# Shaping a minibinder against septicolysin

The target is septicolysin, from Bacillota: MKLAEALLERKRIKEEIAALRERAERDSRVQEGDRPAEDPEVLMGKILELVERLQRLTVAINKTNMAVKLPDGRTLMEAIAERDMLKLLHEAAKEVADAAVGAREWRVTRSEIKFVPTVDVAAWRRRADEYAKKYRELDAAIQAANWANDLVEEV

We start from this 83-residue minibinder: DDDDDDERNFQAIYNFLLIKYGEELANEFEKYIKELKEIATPKEYKRLFAIFIVVFYEGLAKKPPEKLLETLGEAFRRARAVL

Backbone model:
């Protein structure tokens, strides 16, 4: 199984558990004289099987992220952590720049009150753009690694 | 929740620093964040946190890796100076 396929399967299992939980909750109590549409104990049994598979799959994914290296020598785990940080940095730099120019979400008063930037807006916008570019480049490398590598163990 | 977002953002950076640079730098970052929470209102904290992490990350690209703690401290002082 490819790492990318394992990540998709993990997402599918989480969604299925959530759906089964909702069905079990709906059928745990009924009006007097009615029957539940599905047996909550049977639904719970299905949930338990999926949780066990989810646990094994999560372990295999994490082991694979520690073992796989990108061409530049970073582990996939290190690359994912940096990608997540780049997204945060992009959002932070963009918010600082947007606040300094009176942001699109806020009306600028026309008359007696003027706001002036306390920061170099152009510099902060360049930072935001650079972080977004680095994010996309690193995300593309991570996605390529996810498709190119198998899980280090069977699930 | 704003508190959940703040904790998630802190953890993302702490984890990055821990993975890439080790425990000493990650723990020093945590110390600065605790100080920032003590001296700033919740509204001020969000802005100062953004400035702190951006200035620090860019300092990593411009300074030798052996000066990581100095780079972090300088970024904090620059963010705090906004108060």
């Amino acid at each position: 199984m490819k790492l990318a396929e394992a990540l998709l399967e993990r997402k599918r299992i989480k969604e299925e558990i959530a759906a089964l939980r909702e069905r079990a909750e709906r059928d745990s109590r009924v009006q007097e004289g009615d029957r539940p549409a599905e047996d909550p104990e049977v639904l719970m049994g299905k949930i338990l099987e999926l949780v066990e598979r989810l646990q094994r799959l999560t372990v295999a994914i994490n082991k694979t992220n520690m073992a796989v290296k990108l061409p530049d020598g970073r582990t996939l785990m290190e690359a994912i952590a940096e990608r997540d940080m780049l997204k945060l940095l992009h959002e932070a730099a963009k918010e600082v720049a947007d606040a300094a120019v009176g942001a699109r979400e806020w009306r600028v008063t026309r008359s007696e009150i003027k706001f002036v930037p306390t920061v170099d807006v152009a510099a902060w916008r360049r930072r935001a753009d650079e972080y977004a570019k680095k994010y996309r480049e690193l995300d593309a490398a991570i996605q390529a690694a996810n498709w190119a590598n198998d899980l280090v163990e069977e699930v | 929740d704003d508190d959940d977002d703040d904790e998630r953002n802190f953890q993302a950076i702490y984890n990055f620093l821990l993975i890439k640079y080790g425990e000493e730098l990650a723990n020093e970052f945590e110390k600065y964040i605790k100080e920032l929470k003590e001296i700033a209102t919740p509204k001020e904290y969000k802005r100062l946190f953004a400035i702190f992490i951006v200035v620090f990350y860019e300092g990593l690209a411009k300074k030798p890796p052996e000066k990581l703690l100095e780079t972090l401290g300088e970024a904090f002082r620059r963010a705090r100076a906004v108060l």

The site is a helical surface where the target's nonpolar Met85, Leu88, Leu89, Ala92 and Trp124 lie alongside Glu82, Glu95, Arg127 and Tyr131. The binder faces it with helices 1 and 3. All structures and outcomes here are computed, and none has been checked by experiment.

Each trial modifies the best design so far, the incumbent. Edited residues belong to the binder; their partners, numbered 77 and above, belong to the target.

## Trial 1: R47I

Arg47, on binder helix 3, hydrogen-bonds to the target's Thr118 and becomes isoleucine. The modelled interface improves greatly, making this the incumbent. Ile47 gives up that bond and rests against Glu95. In this background, compact nonpolar packing seems worth more than a hydrogen bond from a long, flexible side chain.

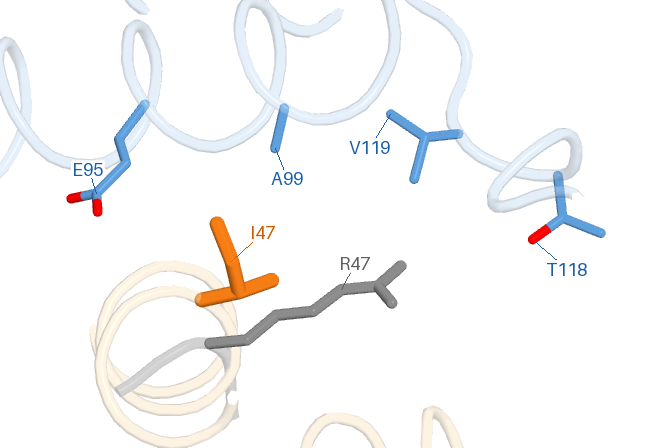
R47I near Glu95 and Thr118, with the old side chain gray, the new one orange and target residues blue. These views use one predicted model apiece and draw its polar contacts as dashes; the text counts only contacts that most of the models share.

## Trial 2: I13Y+I19Y+K46N+V54L

Ile13 touches the target's Met85 and Leu88, Ile19 meets Met77 and Glu78, Lys46 grazes Glu95, and Val54 contacts Trp124. With all four replaced, the design is far less likely to bind, by the model. It has no reliable placement; perhaps the larger side chains crowd the interface.

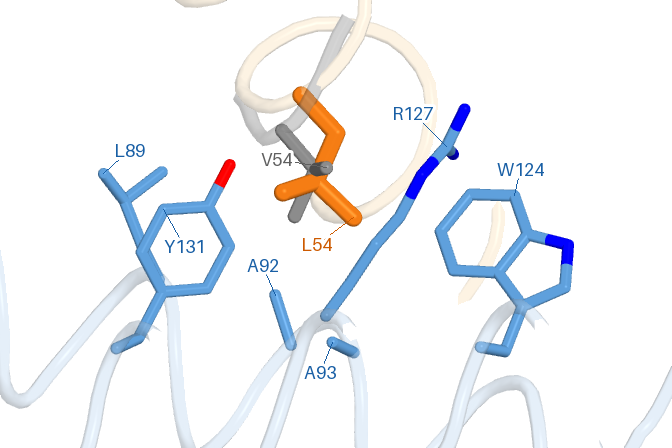
V54L beside the target's Trp124, Arg127 and Tyr131.

## Trial 3: K46R

Now only Lys46, which just reaches Glu95, changes to arginine. The edit is predicted to be tolerated, and the incumbent stays. Arg46 lies against Glu95 and forms a salt bridge, whose benefit may be offset by the cost of displacing water.

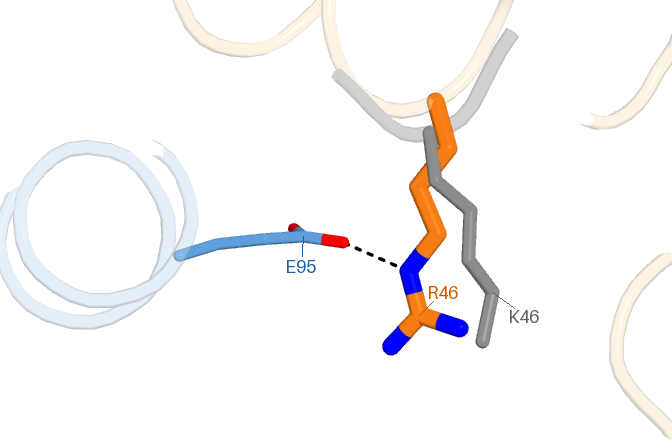
K46R with the target's Glu95.

## Trial 4: A12L+F16Q+K46M+E58R

Ala12 and Lys46 brush Leu88 and Glu95, respectively. Phe16 covers Ala81, Glu82 and Met85, while Glu58 salt-bridges Arg127 and hydrogen-bonds to Tyr131. The modelled interaction gets much weaker, leaving no trustworthy contacts. Losing an aromatic ring and putting positive charge beside Arg127 are both plausible causes.

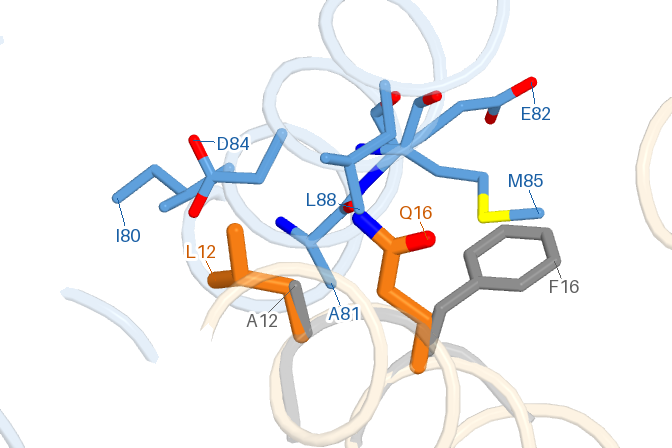
F16Q+A12L overlaid on the incumbent's pose, near the target's Met85 and Leu88.

## Trial 5: D5E

Asp5, on helix 1, has no lasting target contact and grows by one carbon. The modelled interface is about as good as before, so the edit is left behind. Glu5 also finds no partner. Elsewhere, the binder's Lys46 gains a salt bridge to Glu95, without evident benefit.

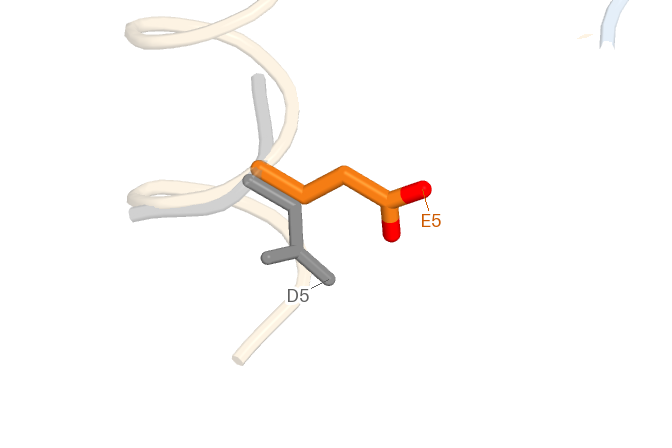
D5E, with no target residue close enough to draw.

## Trial 6: K20T+I47L+Y57M+E58W

Lys20 skims Glu82, and Ile47 meets Glu95. Tyr57 hydrogen-bonds to Glu82 and lies against Met85, Leu89 and Tyr131, while Glu58 holds Arg127 and Tyr131. Replacing them is predicted to be severely damaging, and no dependable pose emerges. Methionine lacks tyrosine's hydroxyl and tryptophan lacks glutamate's charge, so lost polar pairing may contribute.

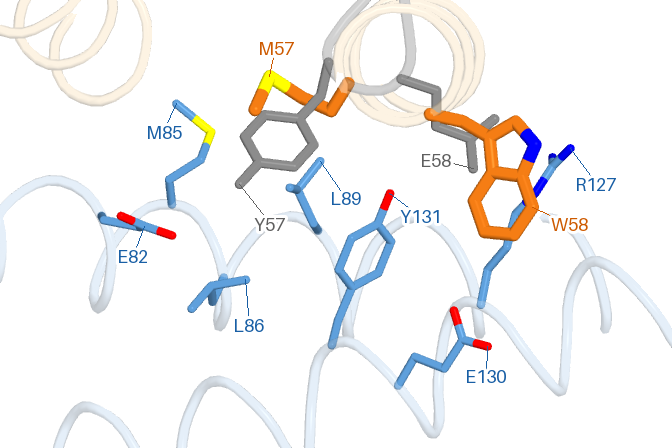
Y57M+E58W among the target's Glu82, Leu89, Arg127 and Tyr131.

## Trial 7: I19V+K20R+V54K+E58L

These edits involve Ile19 at Met77 and Glu78, Lys20 near Glu82, Val54 on Trp124, and Glu58 at Arg127. The modelled interface deteriorates sharply, and the binder's position becomes uncertain. Lys54 would presumably bring charge into nonpolar surroundings, just as Leu58 removes Arg127's partner.

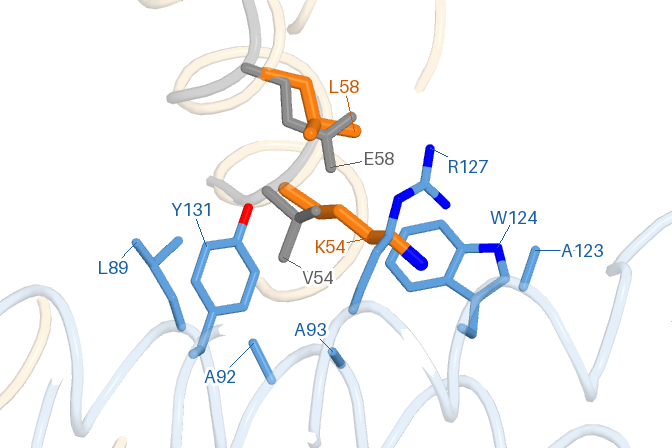
V54K+E58L overlaid on the incumbent's pose, near the target's Trp124 and Arg127.

## Trial 8: I19Y+K20Y+A50F+E58Q

Aromatic rings replace Ile19 beside Met77, Lys20 near Glu82, and Ala50 against Ala92. Glu58, paired with Arg127, loses its charge. By the model, binding is much less likely, with no convincing arrangement. Two facing alanines suggest a close approach, which may leave phenylalanine too little room.

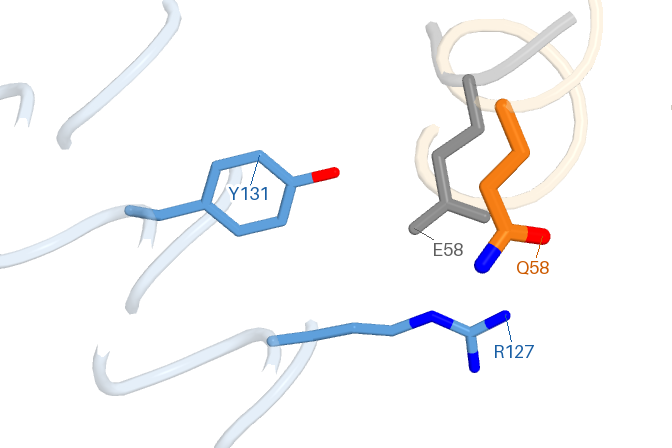
E58Q overlaid on the incumbent's pose, with the target's Arg127 and Tyr131.

## Trial 9: N9D+I19E+I39S+I47R

Asn9 touches Leu88, Ile19 meets Met77 and Glu78, and Ile47 meets Glu95; Ile39, on helix 2, has no steady partner. Here the modelled interaction gets far weaker. Asp9 keeps Leu88, but Glu19 sits near the like-charged Glu78, and Arg47 only grazes Thr118. Repulsion and the reversal of our first edit probably both matter.

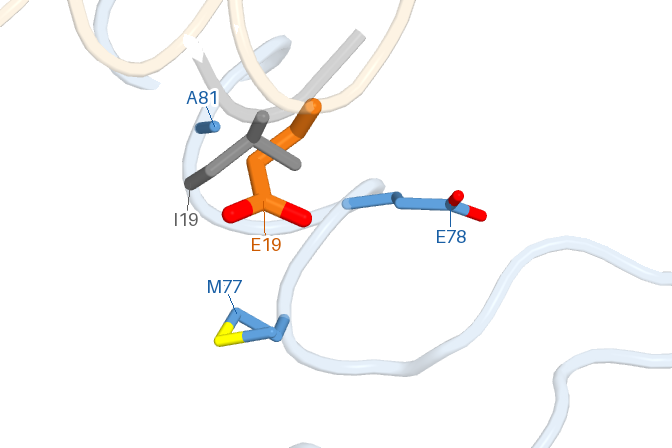
I19E beside the target's Met77, Glu78 and Ala81.

## Trial 10: F16Y+A50Y+V54F+E58K

Phe16, over Met85, gains a hydroxyl. Ala50 and Val54, against Ala92 and Trp124, become aromatic, and Glu58 reverses its charge opposite Arg127. The combination is predicted to be highly damaging. Without a credible pose, we can only suspect crowding and repulsion along helix 3.

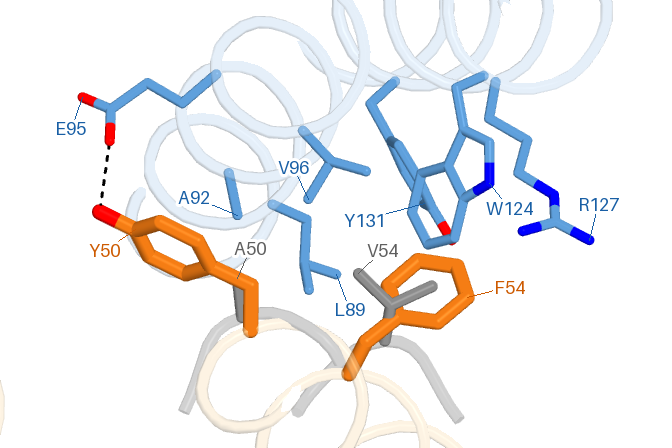
V54F+A50Y near the target's Ala92, Val96 and Trp124.

## Trial 11: D5E+N9D+A12I+F56L

Asn9 rests on Leu88, which Ala12 scarcely reaches; Asp5 and Phe56 make no steady target contact. The modelled interface improves, and all four edits join Ile47 in the new incumbent.

Ile12 now presses against Asp84 and Leu88, and Asp9 retains Leu88. The binder's Ile53 also picks up Leu88, while Phe16 loses Ala81. Glu5 and Leu56 remain without partners. Fuller packing around Leu88 is a reasonable explanation, although no variant isolates A12I.

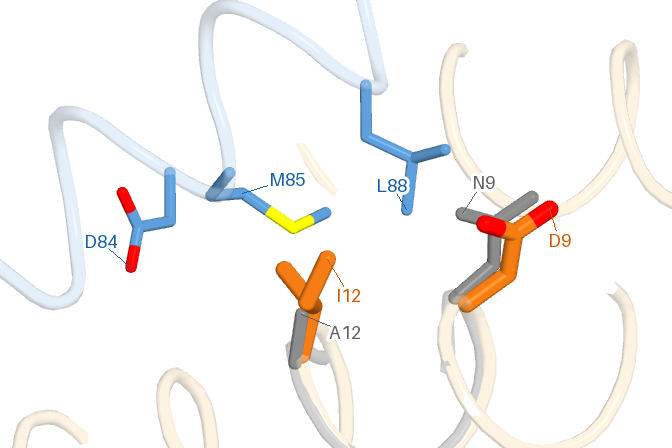
A12I+N9D with the target's Asp84, Met85 and Leu88.

## Trial 12: R8D+I13V+E35Y+I47R

Arg8 brushes Glu91, Ile13 touches Met85 and Leu88, Glu35 has no partner, and Ile47 now contacts Glu95 and Ala99. The variant is about as likely to bind, by the model, and is not adopted. Val13 keeps only Met85, and the other new residues make no lasting contact. Ile47 may matter less now that helix 1 packs differently.

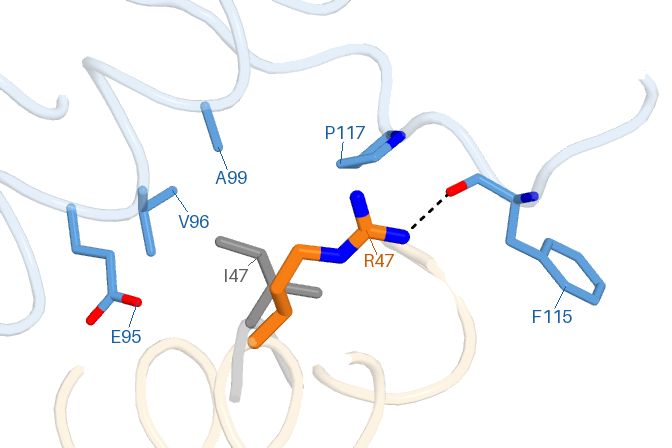
I47R near the target's Glu95, Val96 and Ala99.

## Trial 13: I51M

Ile51, on helix 3, sits against the target's Val96 and Trp124. With methionine there, the modelled interaction holds steady, and the incumbent stays. Met51 reaches the same residues, suggesting that either nonpolar shape fits.

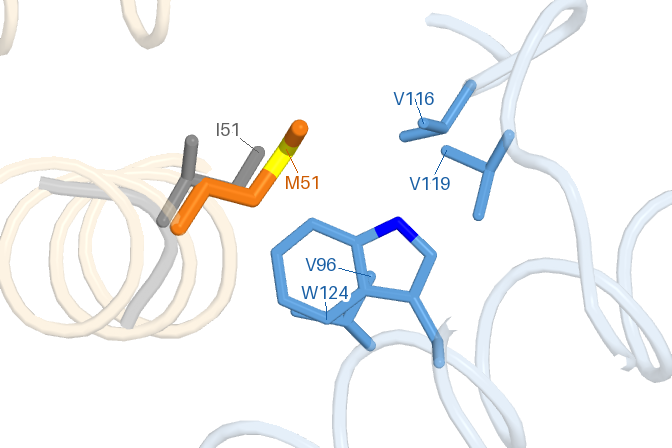
I51M beside the target's Val96 and Trp124.

## Trial 14: N15F

Asn15, lightly touching Ala81 from helix 1, becomes phenylalanine. This is predicted to be tolerated, without displacing the incumbent. Phe15 covers Met77 and Ala81, and Ile19 gains Ala81, but Ile53 loses Leu88. The gains and the loss may cancel.

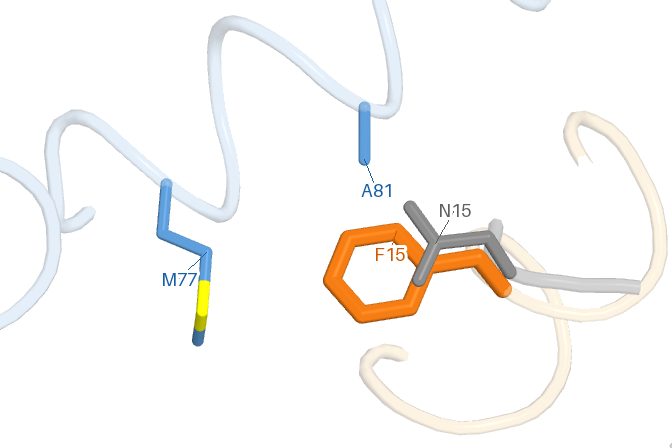
N15F with the target's Met77 and Ala81.

## Trial 15: I13V+I19V+I47R+V54I

Ile13, on Met85 and Leu88, and Ile19, on Met77 and Glu78, both shrink. Ile47, on Glu95 and Ala99, reverts, and Val54, on Trp124, grows. The modelled interface neither improves nor deteriorates appreciably, so the incumbent stands.

Ile54 adds Ala92, Ala93, Arg127 and Tyr131, and Val19 keeps its partners. Val13 loses Leu88, however, and Arg47 disengages, possibly balancing the extra packing.

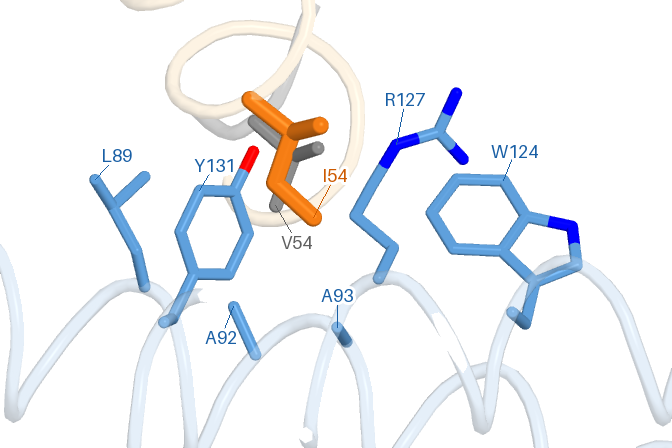
V54I among the target's Ala92, Ala93, Trp124, Arg127 and Tyr131.

## Trial 16: F16Y+I47R+F49L+P65E

Phe16 contacts Glu82 and Met85, and Ile47 contacts Glu95 and Ala99. Phe49 and the loop residue Pro65 have no steady partners. Predicted binding is essentially unchanged, and nothing carries forward. Tyr16 preserves both contacts, so the hydroxyl appears to fit. Arg47 disengages and Lys20 loses a salt bridge to Glu82; the contacts do not explain why this costs so little.

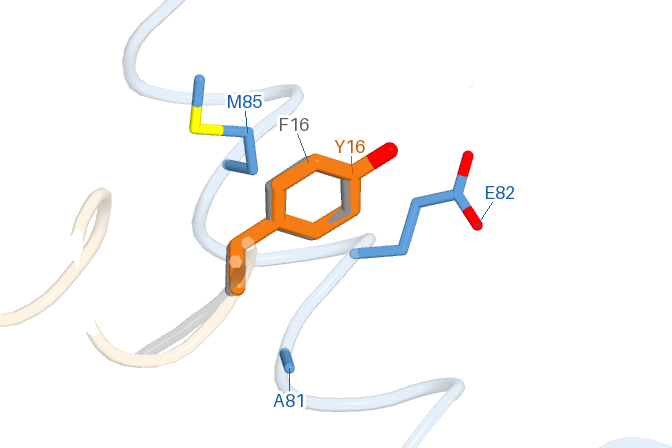
F16Y beside the target's Ala81, Glu82 and Met85.

## Trial 17: I12A+F16Y+I19E+E24R

Ile12 meets Asp84 and Leu88, Phe16 meets Glu82 and Met85, and Ile19 meets Met77 and Glu78; Glu24 has no partner. With these replaced, the modelled interaction gets weaker.

Tyr16 adds a hydrogen bond to Glu82, and the binder's Lys43 salt-bridges Glu112. Yet Ala12 and Glu19 hardly reach the target, and Asp9, Ile13 and Ile53 all lose Leu88. The lost packing seems to outweigh the new polar contacts.

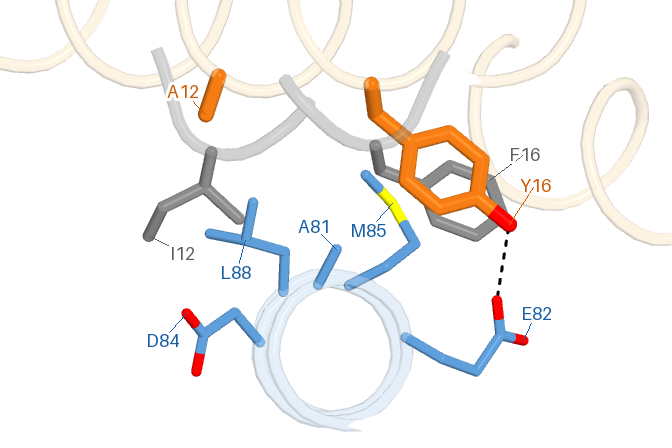
F16Y+I12A near the target's Glu82, Asp84, Met85 and Leu88.

## Trial 18: R8M+I13A+K46R+I51M

Arg8 grazes Glu91, Ile13 touches Met85 and Leu88, Lys46 salt-bridges Glu95, and Ile51 lies against Val96 and Trp124. The set is predicted to be tolerated, with no clear gain. Met8 has no partner and Ala13 keeps only Met85, but Arg46 preserves the salt bridge and Met51 the packing. New contacts from the binder's Glu44 and Leu48 to Phe115 may offset the losses.

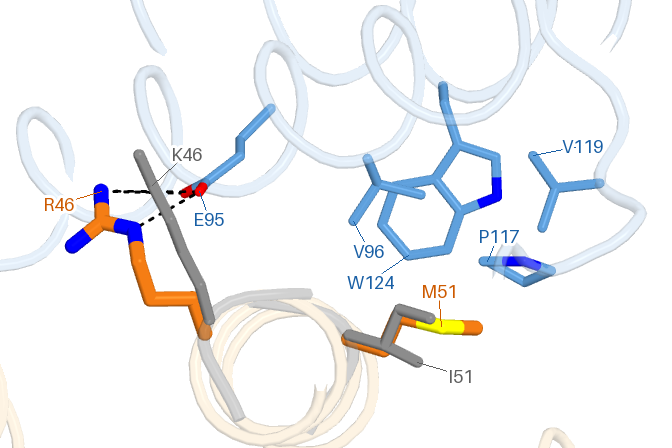
I51M+K46R with the target's Glu95, Val96 and Trp124.

## The overall best: D5E+N9D+A12I+R47I+F56L

The design from trial 11 has a confidently modelled interface and, by the model, is far more likely to bind than the start.

Here is its sequence: DDDDEDERDFQIIYNFLLIKYGEELANEFEKYIKELKEIATPKEYKILFAIFIVVLYEGLAKKPPEKLLETLGEAFRRARAVL

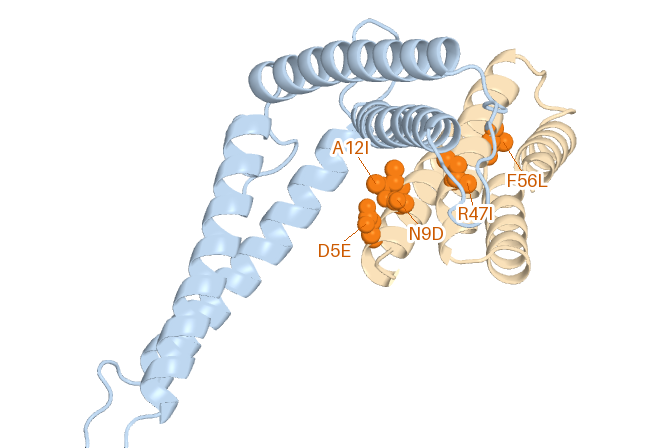
The whole final complex, with the target pale blue, the binder pale orange and side chains that differ from the start as orange spheres.

So what does this target want? The predictions favor nonpolar packing from two helices, with polar partners alongside. On binder helix 1, that means isoleucine at 12 against the target's Leu88, an aromatic ring at 16 over Met85, and isoleucine or valine at 19 beside Met77. Position 13 can be smaller.

On helix 3, they favor alanine at 50 opposite Ala92, isoleucine or methionine at 51, isoleucine at 53 against Leu88 and Leu89, and valine or isoleucine at 54 against Trp124. Tyr57 pairs with the target's Glu82, and Glu58 with Arg127 and Tyr131. Ile47 helps greatly in the starting design but appears replaceable in later combinations.

The predictions argue against glutamate at 19, aromatic rings at 50, leucine, lysine or phenylalanine at 54, and replacing Glu58. Each of those warnings comes from combined edits, so individual blame remains uncertain. Extra contacts at binder positions 15 and 46 bring no predicted gain, so the packing and charge pairing at the heart of the site come first.